Biochemist: The site on this target, a DUF4878 domain-containing protein from the FCB group, mixes aromatic and aliphatic side chains with acidic ones. How does a small binder cover the greasy surface without stranding the charges? Here are the sequences, for the target and a 73-residue minibinder.

Target: MRSPVALRGRLAVPAVILALLAGCGGSDGASGAVKEFAEAMSDSSYQQAWDLLTPESQDWFDSTATVLHRFGWTESEQAVTELMGGMTEEEFLSLTGRDIFTRMVGDAEDVHNLSTSIRSVSYPDSLVGVVVVRTEDGPQEIIVRKIGGEWRIDLTSLIPPVRGG

Starting binder: MKKELIEFLERLIAKAEKKNSRSAKKLTRILKSFKKAVEESDGDDDDPRAIAMYDALYRLGRIMEIFYLPPIR

A model of the two together, with the target as the first chain:
């Protein structure tokens, strides 16, 4: 209440600059990572897209490979062929999470517009960004985490816990 | 576990059927085959073979949802 008028409604350039310096520098960070991910996907640069994922997201894909190996080649072959393209049993037995990611993502025609869907960014703390994107089903939150000075996308934020408890 | 997976697959099928793209039609067919396989499974929720199937199909379904079904045209 002290001096809201001090910022002058007509020319709020100093207030905008202060807001940017005061903590909005991260608005490019978390949303930038989402944009970089979408751009990499659009360019078919799947290694670059993979590197933008959090380690936890990468681990989830690696654990998916373990789940498929436990299901077995014979049982998995039809689904794997249809979703990941043809492969040999030897290739299946050496599948990694990155292989699953790059094979299944390569046909994702609709991911290209992710960067144009960003509606807002907020930072509940200095290491976590919440990027809100517009989807056909309404707004969706994407969690982005700063790890080692880099903002990385937490895909596990889009996956409900498997075991609820 | 089986019931929850069937419900999840049904939601994905409904979403895929709305999109009418070539990839969405392929996904619909695959998801329906997943649902049929789960429905025809004889195993209890503690049968290791059934658990392996449910886990695999759940994982593949989530990947399909993330990359093929959420974007709007």
């Amino acid at each position: 209440m002290r001096s809201p008028v001090a910022l002058r409604g007509r020319l709020a350039v100093p207030a905008v600059i202060l807001a940017l310096l005061a903590g909005c520098g991260g608005s490019d960070g978390a949303s930038g990572a989402v944009k970089e991910f979408a751009e990499a996907m659009s360019d078919s640069s799947y290694q670059q897209a993979w590197d933008l994922l959090t380690p936890e997201s990468q681990d989830w894909f690696d654990s998916t490979a373990t789940v498929l190996h436990r299901f077995g080649w014979t049982e998995s072959e039809q689904a794997v062929t249809e979703l990941m393209g043809g492969m040999t049993e030897e290739e299946f037995l050496s599948l990694t999470g990155r292989d699953i990611f790059t094979r299944m993502v390569g046909d994702a025609e609709d991911v290209h517009n992710l960067s144009t869907s960003i509606r807002s960014v907020s930072y509940p703390d200095s290491l976590v960004g919440v990027v809100v994107v517009r989807t056909e089903d309404g707004p969706q939150e994407i969690i982005v985490r700063k790890i080692g000075g880099e903002w990385r996308i937490d895909l596990t934020s889009l996956i409900p816990p498997v075991r609820g408890g | 576990m089986k019931k929850e997976l069937i419900e999840f697959l049904e939601r994905l099928i409904a979403k895929a059927e709305k999109k009418n793209s070539r990839s969405a039609k392929k996904l619909t067919r695959i998801l329906k085959s997943f649902k049929k396989a789960v429905e025809e499974s004889d195993g209890d929720d503690d049968d290791p073979r059934a658990i392996a199937m449910y886990d695999a199909l759940y994982r593949l379904g989530r990947i399909m949802e993330i990359f093929y079904l959420p974007p709007i045209r």

Structural biologist: Every structure and binding effect we discuss is a computational prediction, and none is a laboratory measurement. The binder starts with its third helix against a hydrophobic face that includes target W60, F61, F71, L83 and M104, while its lysines and arginines meet target E82, D110 and D137. Each candidate is built on the best design so far and compared with it.

Biochemist: Do I63W, Y68R and I72T together compromise recognition of the target?

Structural biologist: Yes, predicted recognition is badly compromised, and no reliable bound arrangement emerges. Binder I63 originally sits against target W60, F61 and M104, and binder Y68 hydrogen-bonds to the backbone of target M104. Binder I72 only grazes the surface. Crowding by tryptophan or loss of the tyrosine could be responsible, but the mutations cannot be separated.

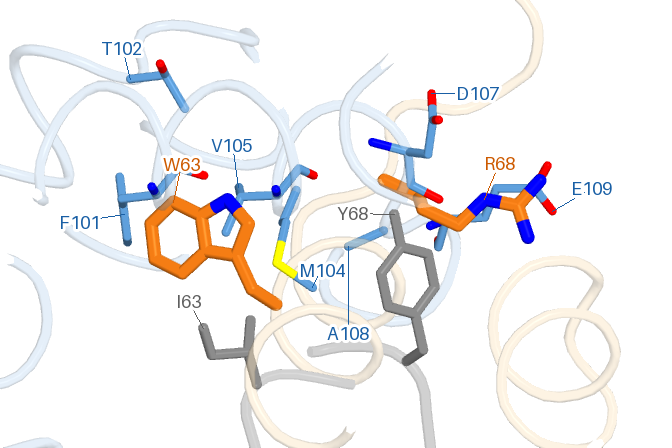
I63W and Y68R overlaid near target M104, D107 and A108, with old side chains gray, new ones orange and target residues blue. In every panel, a dashed line is a polar contact in that particular model; a bond that most other predictions lack is treated as absent in the text.

Biochemist: A basic question: what does L60V do to affinity?

Structural biologist: It sharply reduces predicted affinity. From the third helix, binder L60 reaches target L68, L83 and M104, whereas valine keeps only L83. Both are hydrophobic, so the shorter reach is the likely trouble.

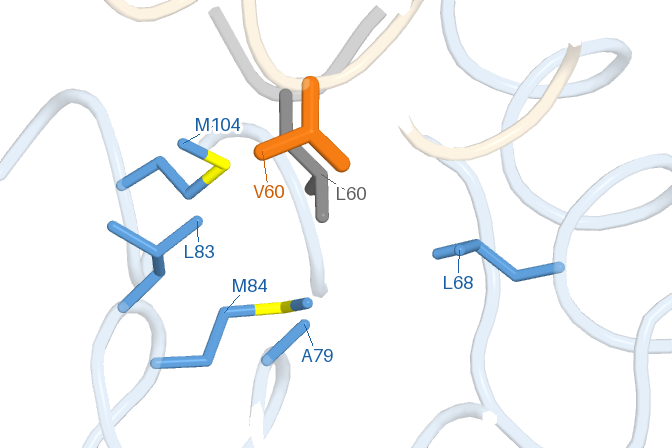
L60V with target L68, L83 and M104.

Biochemist: Does K26R make this a weaker binder?

Structural biologist: No, predicted binding is about the same. In the binder's second helix, either side chain donates a hydrogen bond to the backbone of target E82. Arginine seems to add nothing, and we keep the starting design.

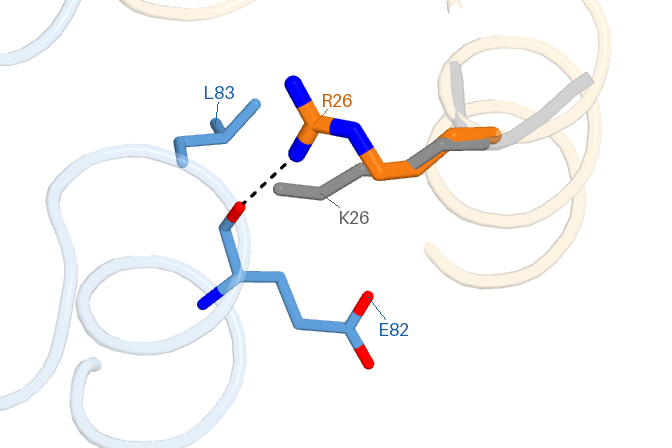
K26R beside target E82 and L83.

Biochemist: Would I63L be a step backward?

Structural biologist: No, it is a predicted step forward, and becomes the best design so far. Leucine keeps target W60, F61 and M104 and also reaches I100. Nearby contacts rearrange, with binder F67 gaining target M104 as binder L60 loses it. Leucine is the same size as isoleucine but branches farther from the backbone, which probably suits both this pocket and the helix.

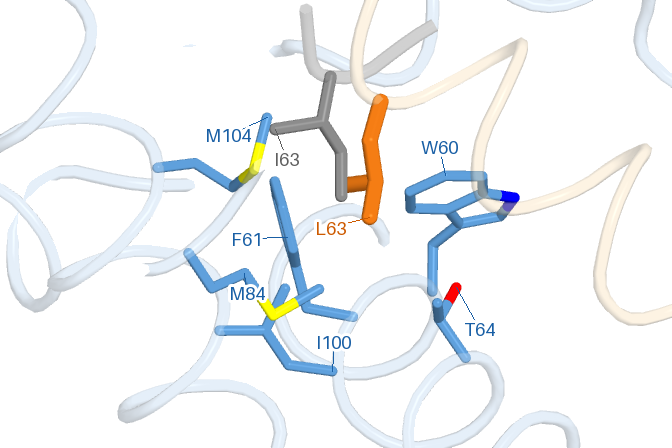
I63L among target W60, F61, I100 and M104.

Biochemist: Is recognition compromised by F8L, M53A and R62Q?

Structural biologist: Yes, severely, in the prediction. Binder position 8, in the first helix, has no stable contact either way. Alanine at binder 53 still touches target F71, while glutamine at binder 62 keeps target W60 but loses I159 and P160. Either third-helix mutation could thin the packing, and this candidate cannot tell us which matters.

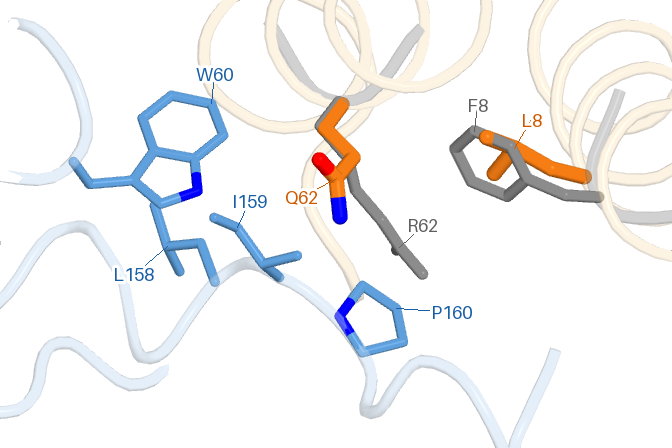
R62Q and F8L, with target W60, I159 and P160.

Biochemist: What happens to affinity with R29L, M53H and L63F?

Structural biologist: Predicted affinity falls steeply, and the binder shifts on the target. Leucine at binder 29 forfeits the salt bridge to target E82. Histidine at binder 53 touches target F71 and S76, and phenylalanine at binder 63 loses target I100. The lost charge pair and the bulkier ring are both plausible causes.

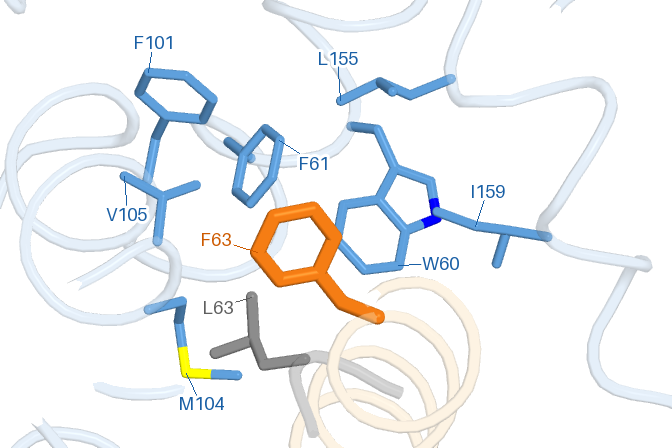
L63F with target W60, F61 and M104.

Biochemist: Does M53A alone weaken the binder?

Structural biologist: Yes, it is predicted to be much weaker. Both residues touch target F71, so the contact partners don't explain it. My inference is that methionine's long, flexible chain covers the ring far better than a methyl group can. This mutation could by itself account for the earlier drop alongside F8L and R62Q.

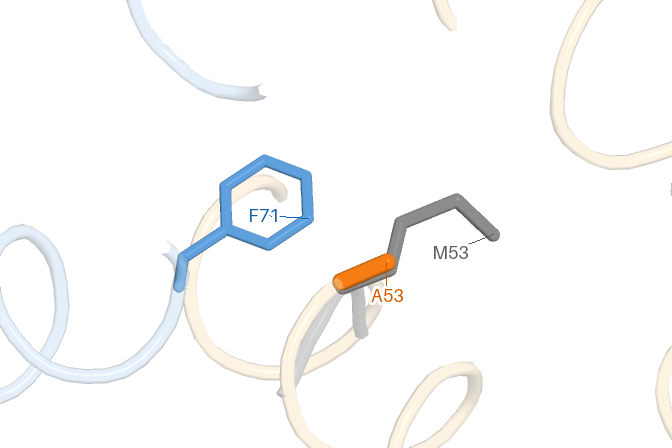
M53A beside target F71.

Biochemist: Would A52L, M64L and I66H set us back?

Structural biologist: Yes, predicted binding worsens greatly, with no dependable placement on the target. All three sit in the binder's third helix, where A52 meets target F71, M64 meets target L83, and I66 meets target W60 and I159. Added bulk, new branching or a polar ring could each disturb these hydrophobic contacts.

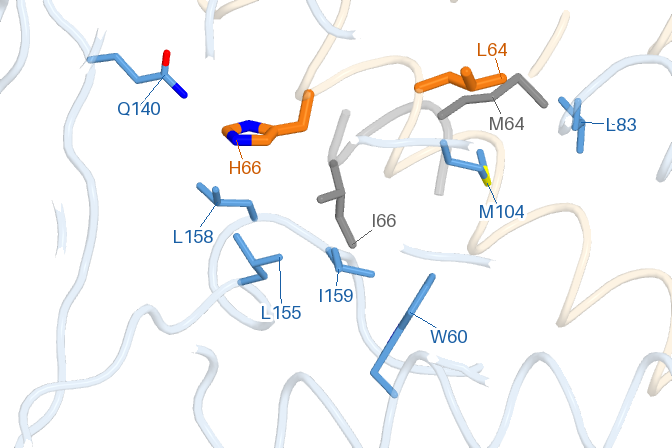
I66H and M64L near target W60, L83 and I159.

Biochemist: Do F34Y, I72F and R73N compromise recognition?

Structural biologist: No, predicted recognition improves, and all three enter the best design so far. The binder's last two residues previously had no lasting contacts. Now its F72 nestles among target F37, V111, L114, L155 and L158, and forms backbone hydrogen bonds with target E109, D110 and V111. Binder N73 bonds to the backbone of target D107, while Y34, in the second helix, only brushes target A79 and L83. Anchoring the tail looks like the explanation, though no mutation is isolated.

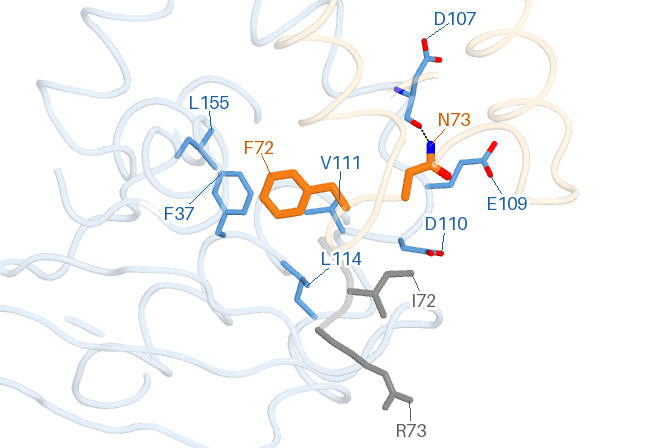
I72F and R73N overlaid near target F37, D107, V111, L114 and L155.

Biochemist: And what does R62Q alone do to affinity?

Structural biologist: It leaves predicted affinity roughly where it is, so arginine stays. Glutamine preserves the packing against target W60 and I159 and adds contact with P160, including a hydrogen bond to its backbone. In this background, the positive charge appears dispensable.

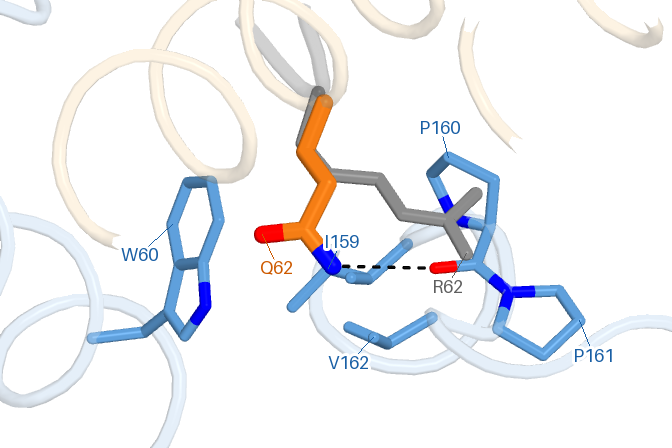
R62Q with target W60, I159 and P160.

Biochemist: Does P70G make for a weaker binder?

Structural biologist: No, modelled binding is essentially unchanged. Proline in the binder's tail rests on target T135 and D137, whereas glycine just skims target Q140. Salt bridges from binder K19 and R22 to target E136 and E109 also disappear, so these peripheral contacts may contribute little. We keep proline.

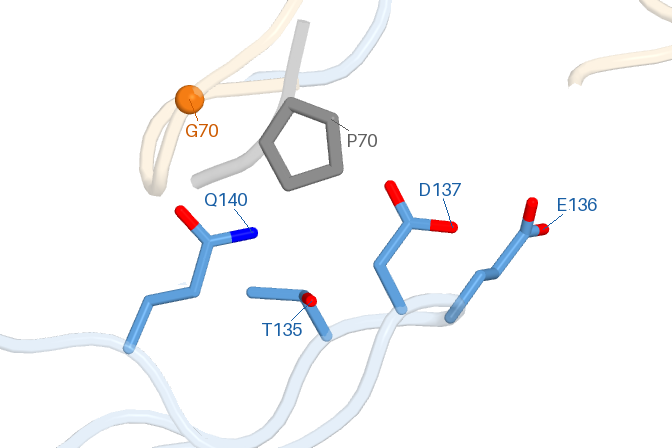
P70G near target T135, D137 and Q140.

Biochemist: Would A52W, F67Y and F72L be a step backward?

Structural biologist: Yes, a large one in the prediction, and the binder moves. Tryptophan at binder 52 meets target R70 instead of F71. Binder F67 had lain among target F61, F101, M104 and V105, but tyrosine touches only target L83. Leucine at binder 72 loses the tail's pocket entirely. A hydroxyl is costly to bury without a partner, but any of these mutations might drive the shift.

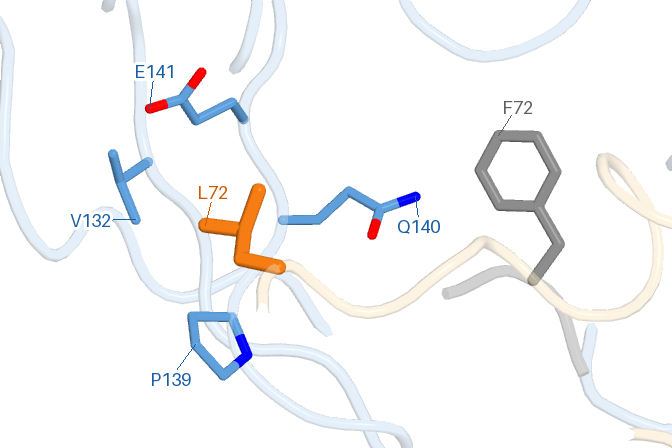
F72L overlaid near target P139, Q140 and E141.

Biochemist: Does combining D55E, L57Y and P70G compromise recognition?

Structural biologist: No, predicted recognition is much the same, and none is adopted. Either acid at binder 55 only grazes target V67. Tyrosine at binder 57, also in the third helix, gains target F71 and A79, while glycine again loosens the tail's contact with target T135 and D137. Binder R29 loses its salt bridge to target E82. Gains and losses may cancel.

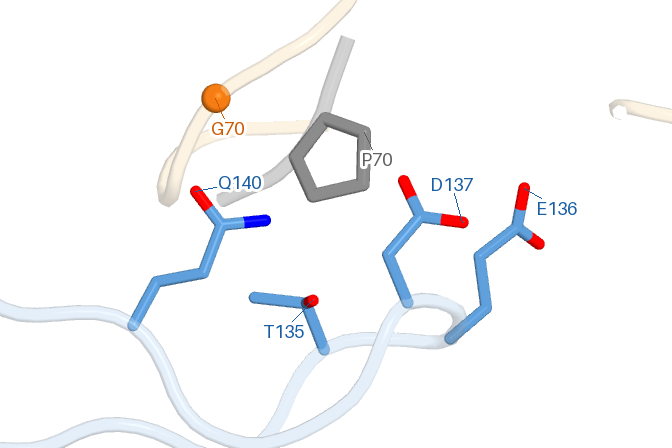
P70G with target T135, E136, D137 and Q140.

Biochemist: How does affinity respond to Y34M, L60F and F72I?

Structural biologist: Predicted affinity goes down. Methionine at binder 34 makes no steady contact, and phenylalanine at binder 60 keeps leucine's partners while adding target V80. Isoleucine at binder 72, however, leaves the pocket and its backbone hydrogen bonds, ending up loosely near target D137, P139 and Q140. I suspect that loss most, since neither aliphatic residue at 72 holds the pocket, although both come with other mutations.

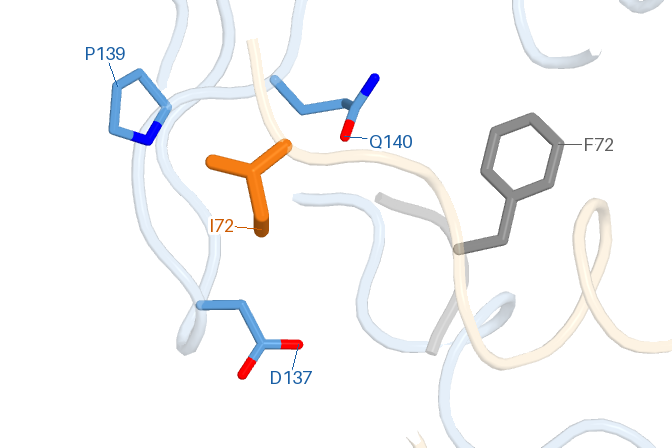
F72I overlaid near target D137, P139 and Q140.

Biochemist: Do K19S, R22K and L57Y make this a weaker binder?

Structural biologist: No, a stronger one by prediction, and this becomes the best design so far. In the loop after the binder's first helix, S19 trades a salt bridge with target E136 for a hydrogen bond to target D137. Binder K22 gives up the bridge to target E109, and Y57 has no stable contact here. The unmutated binder N20 now lies against target E136, hydrogen-bonding to its backbone and to D137. A closer-fitting loop may outweigh exposed charge pairs, but the credit belongs to the group.

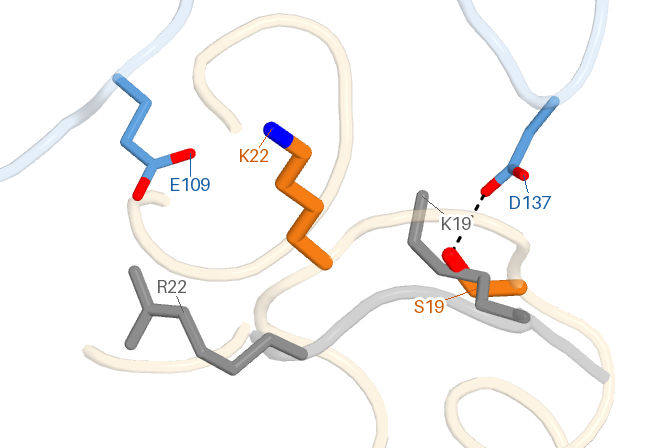
K19S and R22K overlaid near target E109 and D137.

Biochemist: Would E7Q, N20Q and L60A be a backward step?

Structural biologist: Yes, predicted binding is far worse. Binder position 7 stays out of steady contact, and the longer glutamine at binder 20 loses its hold on target E136 and D137. Alanine at binder 60 loses target L68 and scarcely reaches L83. That echoes L60V, though the loop may share the blame.

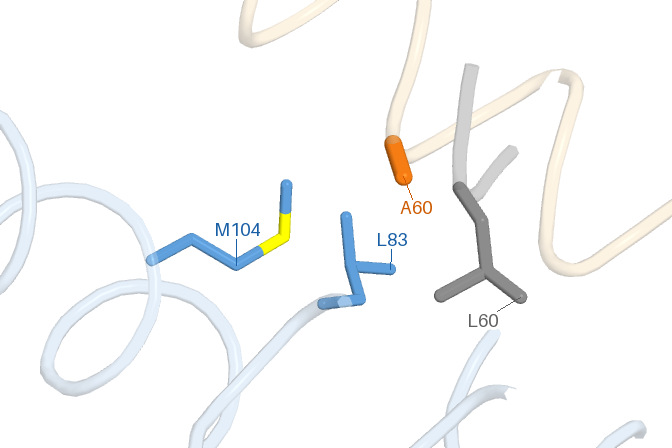
L60A overlaid near target L83 and M104.

Biochemist: Does L63W compromise recognition?

Structural biologist: Yes, predicted recognition suffers badly. Tryptophan keeps target W60, F61 and M104, reaches L155 and I159, and hydrogen-bonds to T64, but it loses I100. Binder R62 also loses its bond to the backbone of target P160. The ring probably fits too awkwardly to benefit from its extra partners, consistent with both earlier candidates that had an aromatic here.

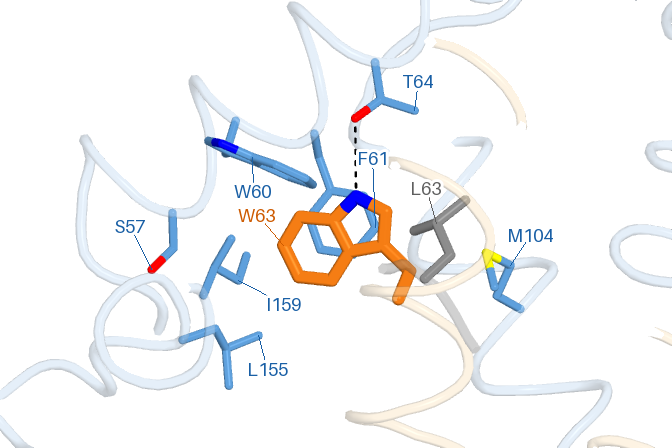
L63W among target W60, F61, T64, M104, L155 and I159.

Biochemist: What does D55W do to affinity?

Structural biologist: It greatly reduces predicted affinity. In the best design so far, binder D55 forms a salt bridge with target R70. Tryptophan gives that up to lie against target V162 and G165, while binder F8 loses target V162. Contact with the target's presumably flexible end seems a poor exchange for the charge pair.

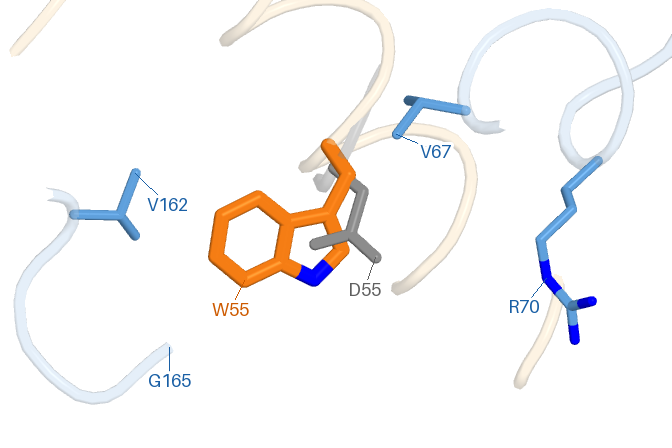
D55W with target R70, V162 and G165.

Biochemist: Does Y58M weaken the binder?

Structural biologist: No, predicted binding hardly changes, so tyrosine stays. From the binder's third helix, methionine rests against target V162, which tyrosine only brushes. Again, added contact with that end of the target appears to buy little.

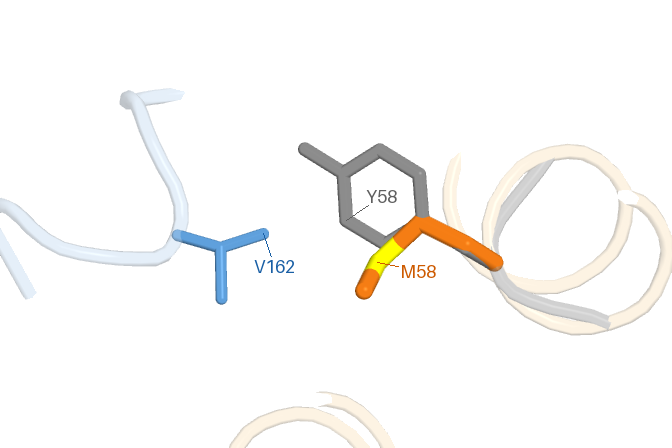
Y58M beside target V162.

Biochemist: Which design comes out best overall?

Structural biologist: The one carrying K19S, R22K, F34Y, L57Y, I63L, I72F and R73N. Its predicted binding is far better than the starting design's, and its interface is modelled with confidence.

Final binder: MKKELIEFLERLIAKAEKSNSKSAKKLTRILKSYKKAVEESDGDDDDPRAIAMYDAYYRLGRLMEIFYLPPFN

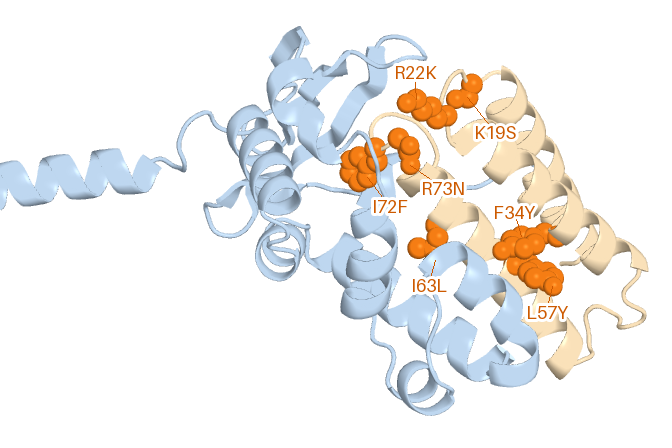
The whole final complex, with the target pale blue, the binder pale orange and side chains that differ from the start as orange spheres.

Biochemist: So what does this target want from a binder?

Structural biologist: The predictions favor a third helix with closely fitted hydrophobic side chains: methionine at 53 against target F71, leucine at 60 against target L68 and L83, and leucine at 63 against target W60, F61, I100 and M104. Binder A52, M64, I66 and F67 complete that face and look worth keeping, though they are only mutated in groups. In the tail, the models favor phenylalanine at 72, held by target F37, L114 and L155 and by backbone hydrogen bonds.

Around that core, they favor an acid at binder 55 for target R70, and short polar residues at binder 19 and 20 for target E136 and D137. Binder R59 bonds to target S63 and T64, but its importance is untested. Binder positions 26, 58, 62 and 70 tolerate the replacements tried. The predictions argue against shortening 53 or 60, putting aromatic bulk at 55 or 63, or swapping the ring at 72 for an aliphatic chain. Touching more target residues seems to help only when the side chain also fits.